# Fitting a nanobody to AMP nucleosidase

The nanobody covers a mostly helical surface of bacterial AMP nucleosidase, where nonpolar side chains lie among arginines and glutamates. Every structure and change in binding described here is computed, not measured.

Target sequence: MSVVITVFGSGRVREEDALYRGAMRFGQLLGAAGFGIATGGYSGVMEAVLRGAALYPVRRIGVVTAALSARPANPYVDELVTVHSYIERLQKLVEIGVAYILFPGGTGTLLELFAVWALRERNLLPDKPIICVGQGWQPLLQAVVEAFPEAGASRHLVRVVETPEQAFEELRQAMRRLGWTGEGARTSETLNPSKGLDDEGTMA

Starting binder: QVQLVESGGGLVQPRGSLRLSCAASGFTIDNNVMSWYRQAPGKEREMVSTIITLFNIKNYSDSVKGRFTISRDNAKNTVYLHMNSLKPEDTAVYYCNAFYDGDNPWGQGTQVTVSS

Predicted starting complex, target first:
Amino acid sequence: MSVVITVFGSGRVREEDALYRGAMRFGQLLGAAGFGIATGGYSGVMEAVLRGAALYPVRRIGVVTAALSARPANPYVDELVTVHSYIERLQKLVEIGVAYILFPGGTGTLLELFAVWALRERNLLPDKPIICVGQGWQPLLQAVVEAFPEAGASRHLVRVVETPEQAFEELRQAMRRLGWTGEGARTSETLNPSKGLDDEGTMA
Amino acid sequence: QVQLVESGGGLVQPRGSLRLSCAASGFTIDNNVMSWYRQAPGKEREMVSTIITLFNIKNYSDSVKGRFTISRDNAKNTVYLHMNSLKPEDTAVYYCNAFYDGDNPWGQGTQVTVSS
């Protein structure tokens, strides 16, 4: 049984943006290492990371809700989870993942960061890694702690790295410290990589 | 520009061995994800093995675990699949794949036939 990593980030970036390409690279690393991926199921980073994993036989989960949009999930979603509200969607994404990777995004991404950070701080969530990837995070988190010093006591729960490769290495190290082995990240026997590539349906 | 060329396939007896090669050009393999897939007649293409070259992290499908080994030679820009203890069910066309610049280039494939 493969473990699932929850990935958050901008829903608005496009294929030509460096952020999109970075998220896709991260998805490639996760997929090749045998990690499943959960996202909010729509566009931007949510699409890019699943696209990067699409050739590998890993779970690609999208958690969607009609409360946000009637739009279909992106074409790289392999396993659709439908919930009824925005908050339920966040709760499900937090529940599914054994770790949280956050690329830059908007207020929705910030909500997701502070949700997992606060839950970890209050011991309401297991010791699941929280890793922010990319430029902008370090100065943002510094400003948060300067403005709200109480957040400083638990700031160590949030790791910041610059690149998708660094995020992958940080994730691997954190997972090993928590007792997850390479076997927990291995490819499931029941996944067929060509099925995601040979969808006779509408994915082109 | 980007090209993958597989070689080393052939006819082999059960419990025999083969080494497949995938020579890459147009990009370097040293910071890439390189993979082997196979497709048997009438079946869908399936993943056999991957290597994340930067970290030397290797994965295998359960059907080949313990029998096949993926490796690489960065100086030759080449990835290998060492196939041991071959079985008739390993008969397939074997394809090399890379993830490069948002694309997934494929080679032309090399046939491996294990006599029954």

Numbering runs sequentially along each chain, not by an antibody scheme. Each candidate is made from, and compared with, the baseline: the best design so far.

## G102D

How does binding shift, if at all, with G102D? Predicted binding hardly moves, so the baseline stays.

In the binder's CDR3 loop, G102 only grazes target M24 and R51. Aspartate forms a salt bridge with target R21, but the pose shifts and binder W106 leaves target L55. Gain and loss may cancel.

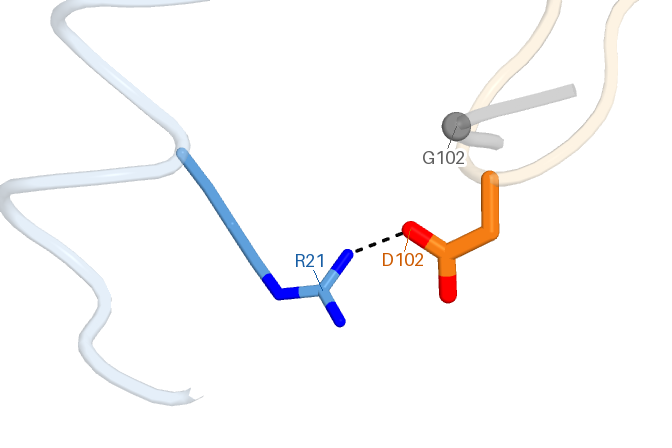
G102D beside target R21, the old binder overlaid on the new pose, with the old side chain gray, the new orange and the target's residues blue. Each close-up shows one of several predicted models, with close polar atoms joined by dashes; the text goes by what most predictions agree on, which may be fewer bonds.

## F55R and G102S

Is F55R with G102S beneficial, detrimental or neutral? Highly detrimental, by prediction, and both swaps are dropped.

In CDR2, F55 lies against target E165, F168 and E169. Arginine might seem suited to those glutamates, yet no reliable pose emerges. Losing the aromatic ring is a plausible cause, though the serine's effect cannot be separated.

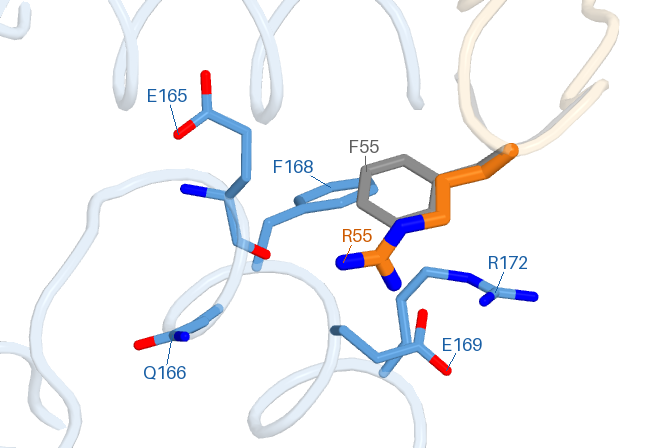
F55R overlaid on the earlier pose, near target E165, F168 and E169.

## S35F, I52L and N59W

True or false: S35F, I52L and N59W together favor binding. False; they are predicted to disfavor it strongly.

Binder I52 nestles among target L29, A32, A33 and F168, while binder S35 and N59 only skim the surface. The candidate cannot be placed with confidence. Two added aromatics may crowd the interface, or leucine's different branching may fit poorly.

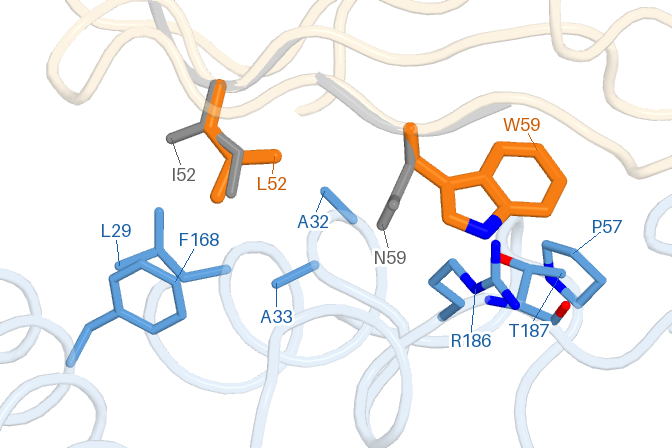
I52L and N59W overlaid on the earlier pose, near target L29, A32, A33 and F168.

## N31D, I52L and F55L

Would N31D, I52L and F55L tighten or loosen the grip? Loosen it greatly, the prediction says.

In the baseline, CDR1's N31 hydrogen-bonds to target R25, and binder I52 and F55 both meet target F168. This candidate finds no dependable pose. Reshaping both nonpolar side chains may cost more than an aspartate near arginine could repay.

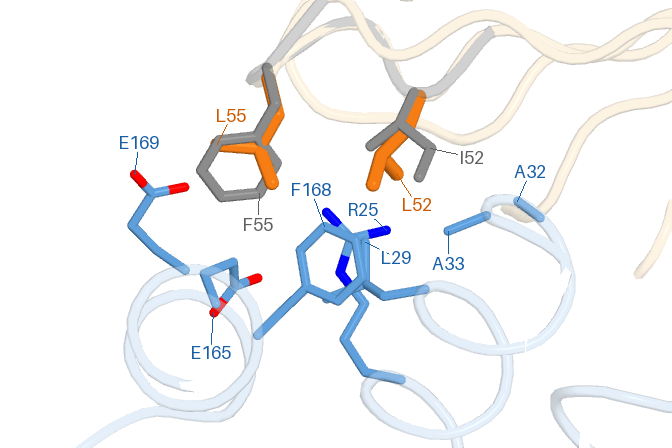
I52L and F55L overlaid on the earlier pose, near target L29, E165 and F168.

## I52M, F55R and I57M

What do I52M, F55R and I57M do to affinity? They sharply reduce predicted affinity, leaving the starting design as the baseline.

All three original CDR2 residues rest on target F168. Their replacements are more flexible, and one is charged, which may unsettle that cluster. Without a trustworthy pose, blame cannot be assigned.

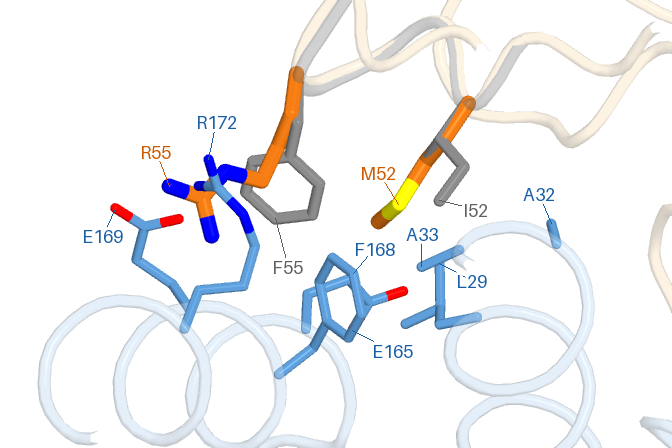
I52M and F55R overlaid on the earlier pose, near target L29, F168 and E169.

## G102L

Does the G102L variant hold the target as well as before? Yes, and it is predicted to hold far better, becoming the baseline.

Where glycine offers almost nothing, leucine lies against target E15 and R21, probably using their hydrocarbon stems, and its backbone hydrogen-bonds to target R51. The pose shifts: binder D101 gains a salt bridge to target R21 and binder F99 reaches target Y56, while binder V33 leaves target Q28.

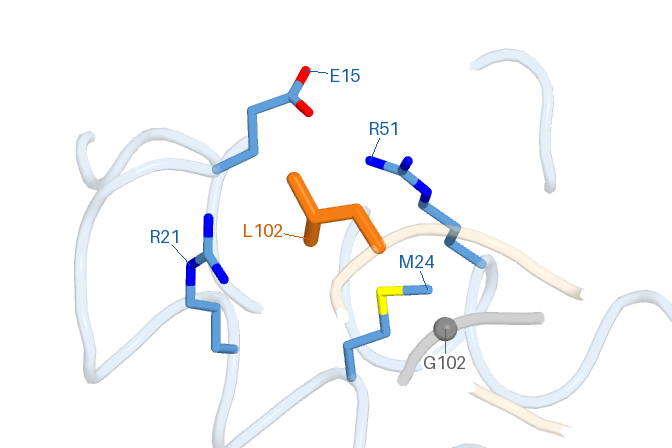
G102L with target E15, R21, M24 and R51.

## T50V and L102Q

How does binding shift with T50V and L102Q? It shifts downward in the prediction, so neither is kept.

Valine still touches target A32 but lacks the hydroxyl that bonds binder T50 to its backbone. Glutamine bonds to target E15's backbone, yet the pose moves, and binder D101's salt bridge and contacts with target Y56 disappear. Either swap could be responsible.

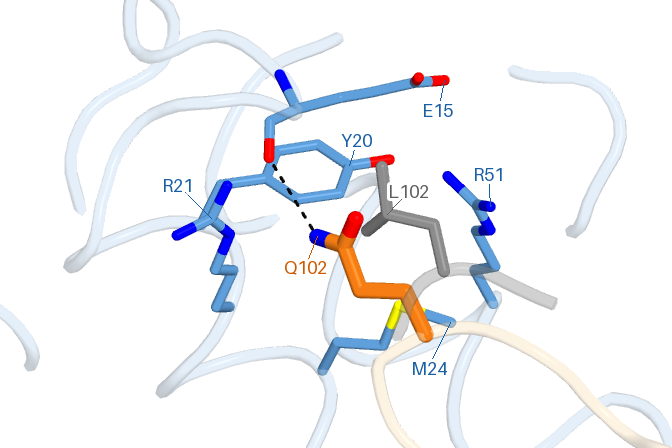
L102Q with target E15, R21 and M24.

## I52R

Is I52R beneficial, detrimental or neutral? Severely detrimental, as computed, and it is discarded.

Binder I52 sits against target L29, A32 and F168, all nonpolar. With arginine, no convincing pose remains, most likely because this patch cannot accommodate a long, charged side chain.

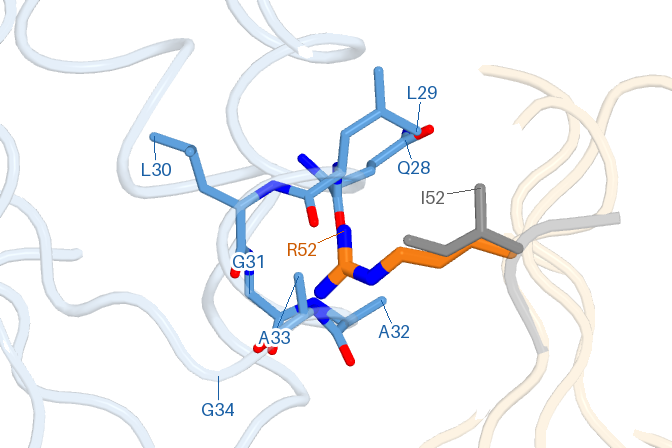
I52R overlaid on the earlier pose, near target L29, A32 and A33.

## V33I and I57V

True or false: V33I with I57V favors binding. True, according to the prediction, and both enter the baseline.

In CDR1, V33 touches target A32 and Y56; isoleucine, one carbon larger, spans target Q28, L29 and A32. Binder residue 57 keeps target R172 but trades F168 for M203, and binder F99 gains target L55. Fuller coverage of the helix may help, though neither swap is tested alone.

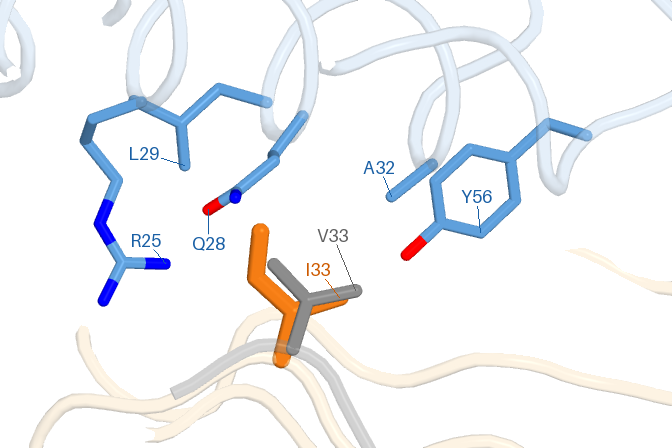
V33I with target Q28, L29, A32 and Y56.

## N56S, N59Q and N97I

Would N56S, N59Q and N97I tighten or loosen the grip? The modelled grip loosens, so the baseline stands.

Binder N59 now hydrogen-bonds to target A32's backbone, and the longer glutamine bonds to target A33 instead. Binder residues 56 and 97 make little contact either way. Several contacts appear elsewhere, so the contacts do not explain the decline.

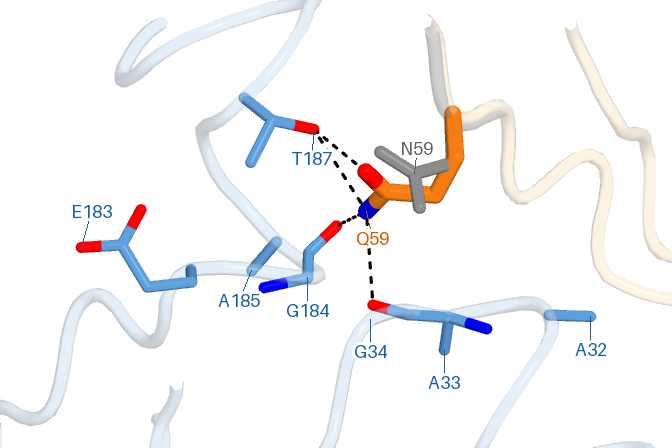
N59Q near target A32, A33 and G34, the old binder overlaid on the new pose.

## F99P

What does F99P do to affinity? It leaves expected affinity about the same, and the baseline is unchanged.

In CDR3, F99 meets target Q28, L55 and Y56. Proline keeps the first two, while binder I33 loses target A32. The aromatic ring appears dispensable here.

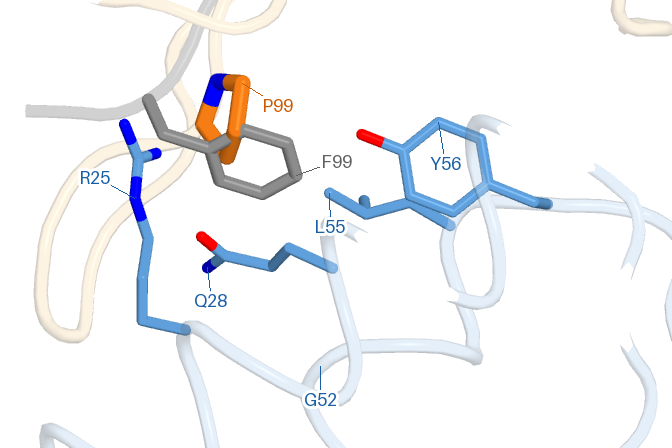
F99P with target Q28, L55 and Y56.

## N32A, F55H and F99P

Does the binder hold on as well with N32A, F55H and F99P? Yes, and better by prediction; all three join the baseline.

Histidine retains phenylalanine's contacts with target E165, F168 and E169, and its polar ring is accompanied by a hydrogen bond to E165's backbone. The binder's new alanine brushes target R25, and proline again gives up target Y56. Binder I33, I52 and V57 gain target R25, A33 and F168, respectively. Since F99P alone is neutral, the gain probably involves the other swaps or the combination.

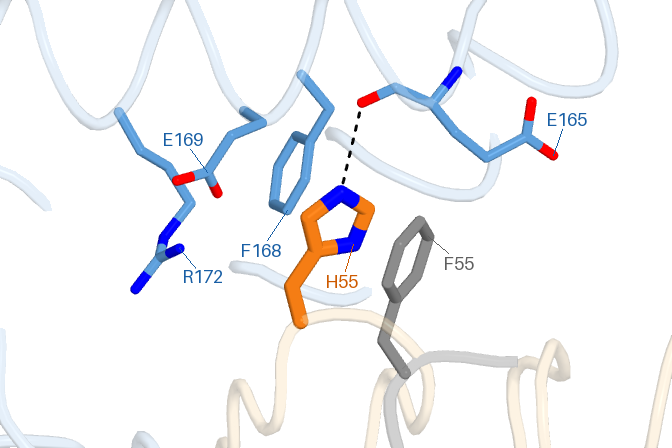
F55H with target E165, F168 and E169.

## D101F

How does binding shift with D101F? Predicted binding falls steeply, so aspartate stays.

Binder D101 lies against target R21 and pairs with its charge. Phenylalanine cannot form that salt bridge and merely grazes target Q28. The pose shifts and binder L102 also loses R21, suggesting that the charge pair anchors CDR3.

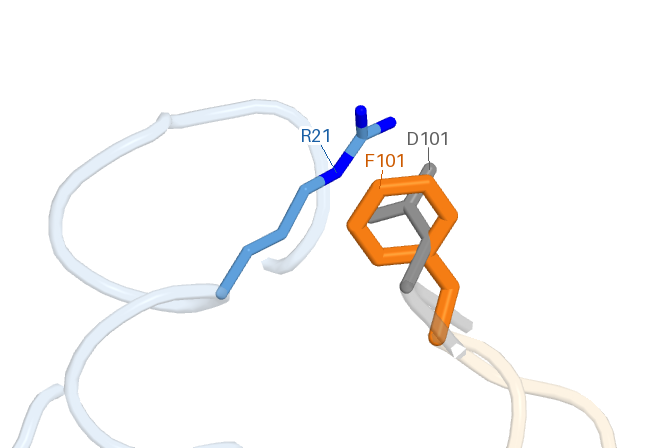
D101F with target R21.

## H55R, K58S and N59S

Are H55R, K58S and N59S together beneficial, detrimental or neutral? Strongly detrimental in the prediction, and none is kept.

These CDR2 swaps replace the ring against target F168, a lysine skimming target T202, and the asparagine bonded to target A32. No credible pose results. Every candidate with arginine at binder position 55 fares this way, although always alongside other swaps.

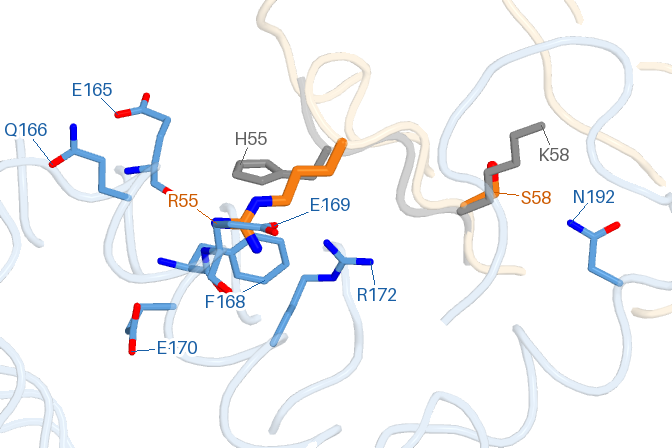
H55R and K58S overlaid on the earlier pose, near target E165, F168 and E169.

## I51A and N59R

True or false: I51A with N59R favors binding. False; the pair is expected to disfavor it and is dropped.

Arginine preserves the bond to target A32 and adds contact with target A33 and G34, but binder H55 switches its hydrogen bond from target E165 to E169, and binder V57 loses target F168. Binder residue 51 makes no lasting target contact either way, though trimming it might weaken CDR2's internal support.

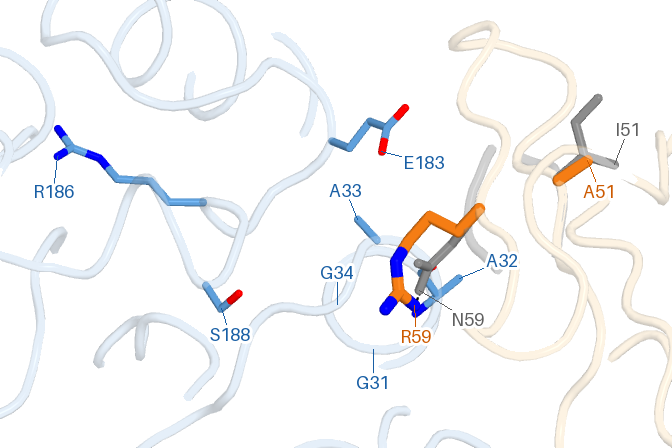
N59R and I51A with target A32, A33 and G34.

## I33V and H55F

Would I33V and H55F tighten or loosen the grip? Neither, likely: predicted binding is similar, and the baseline stays.

Both restore starting residues. Valine keeps target Q28 but loses R25 and L29; phenylalanine keeps histidine's packing without its hydrogen bond. New hydrogen bonds from binder N31 to target R25 and from binder P99's backbone to target Q28 may compensate.

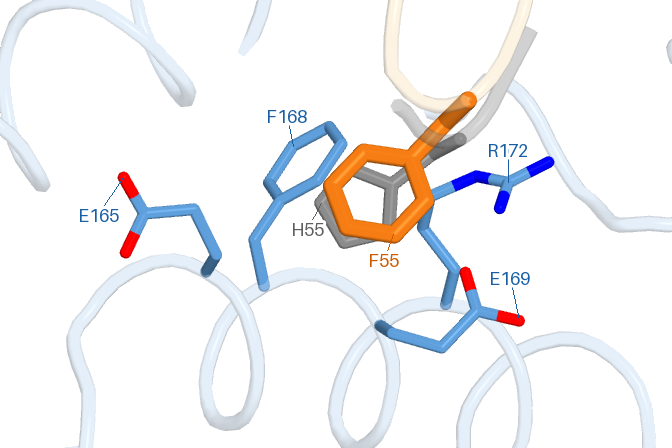
H55F with target E165, F168 and E169.

## S35T, N59T and L102A

What do S35T, N59T and L102A do to affinity? They greatly reduce computed affinity and are set aside.

The threonines preserve a glancing contact with target Y56 and the bond to target A32. Alanine, however, loses leucine's hold on target E15 and R21, and binder D101 stops packing against R21. That makes L102A the likeliest cause, though it is not isolated.

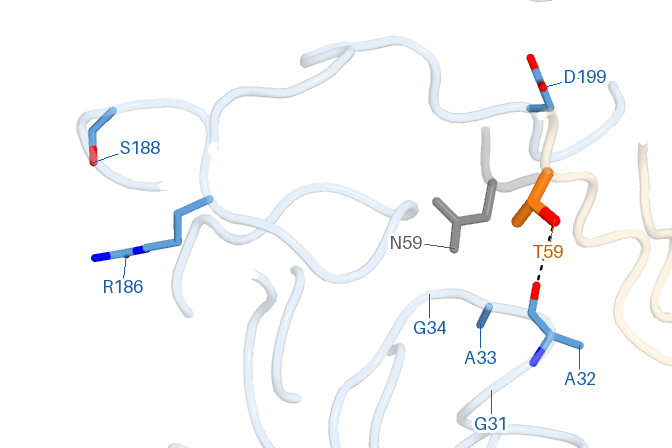
N59T with target A32, A33 and G34.

## What this target wants from a binder

The best design carries N32A, V33I, F55H, I57V, F99P and G102L, and is predicted to bind far better than the start, with a confidently modelled interface.

Final binder: QVQLVESGGGLVQPRGSLRLSCAASGFTIDNAIMSWYRQAPGKEREMVSTIITLHNVKNYSDSVKGRFTISRDNAKNTVYLHMNSLKPEDTAVYYCNAPYDLDNPWGQGTQVTVSS

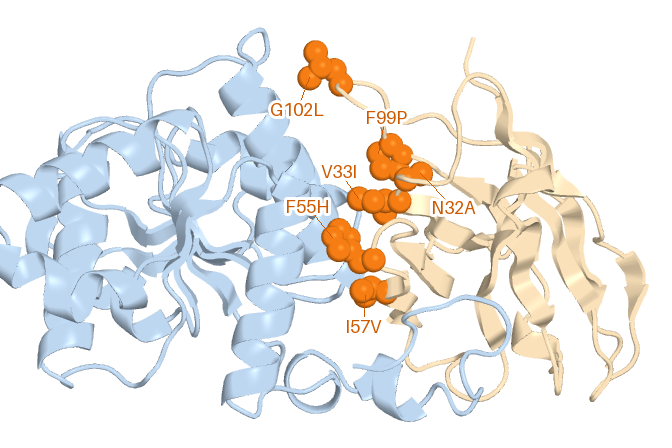
The final complex, target pale blue and binder pale orange, with side chains that differ from the start as orange spheres.

The predictions favor two anchors. In CDR3, aspartate at 101 pairs with target R21, while leucine at 102 covers target E15 and R21. In CDR2, isoleucine at 52, a histidine or phenylalanine ring at 55 and a branched nonpolar residue at 57 gather around target F168.

Between them, the favored binder places I33 against the helix bearing target Q28, with T50 and N59 at target A32. Binder position 99 accepts proline or phenylalanine. Framework Y37 and M47, never varied, meet target L55 and P57.

The predictions argue most directly against arginine at binder position 52 and losing the salt bridge at 101. On the weaker evidence of combined swaps, they also discourage other replacements for I52, arginine at 55, replacing N59, and a small or polar substitute for L102.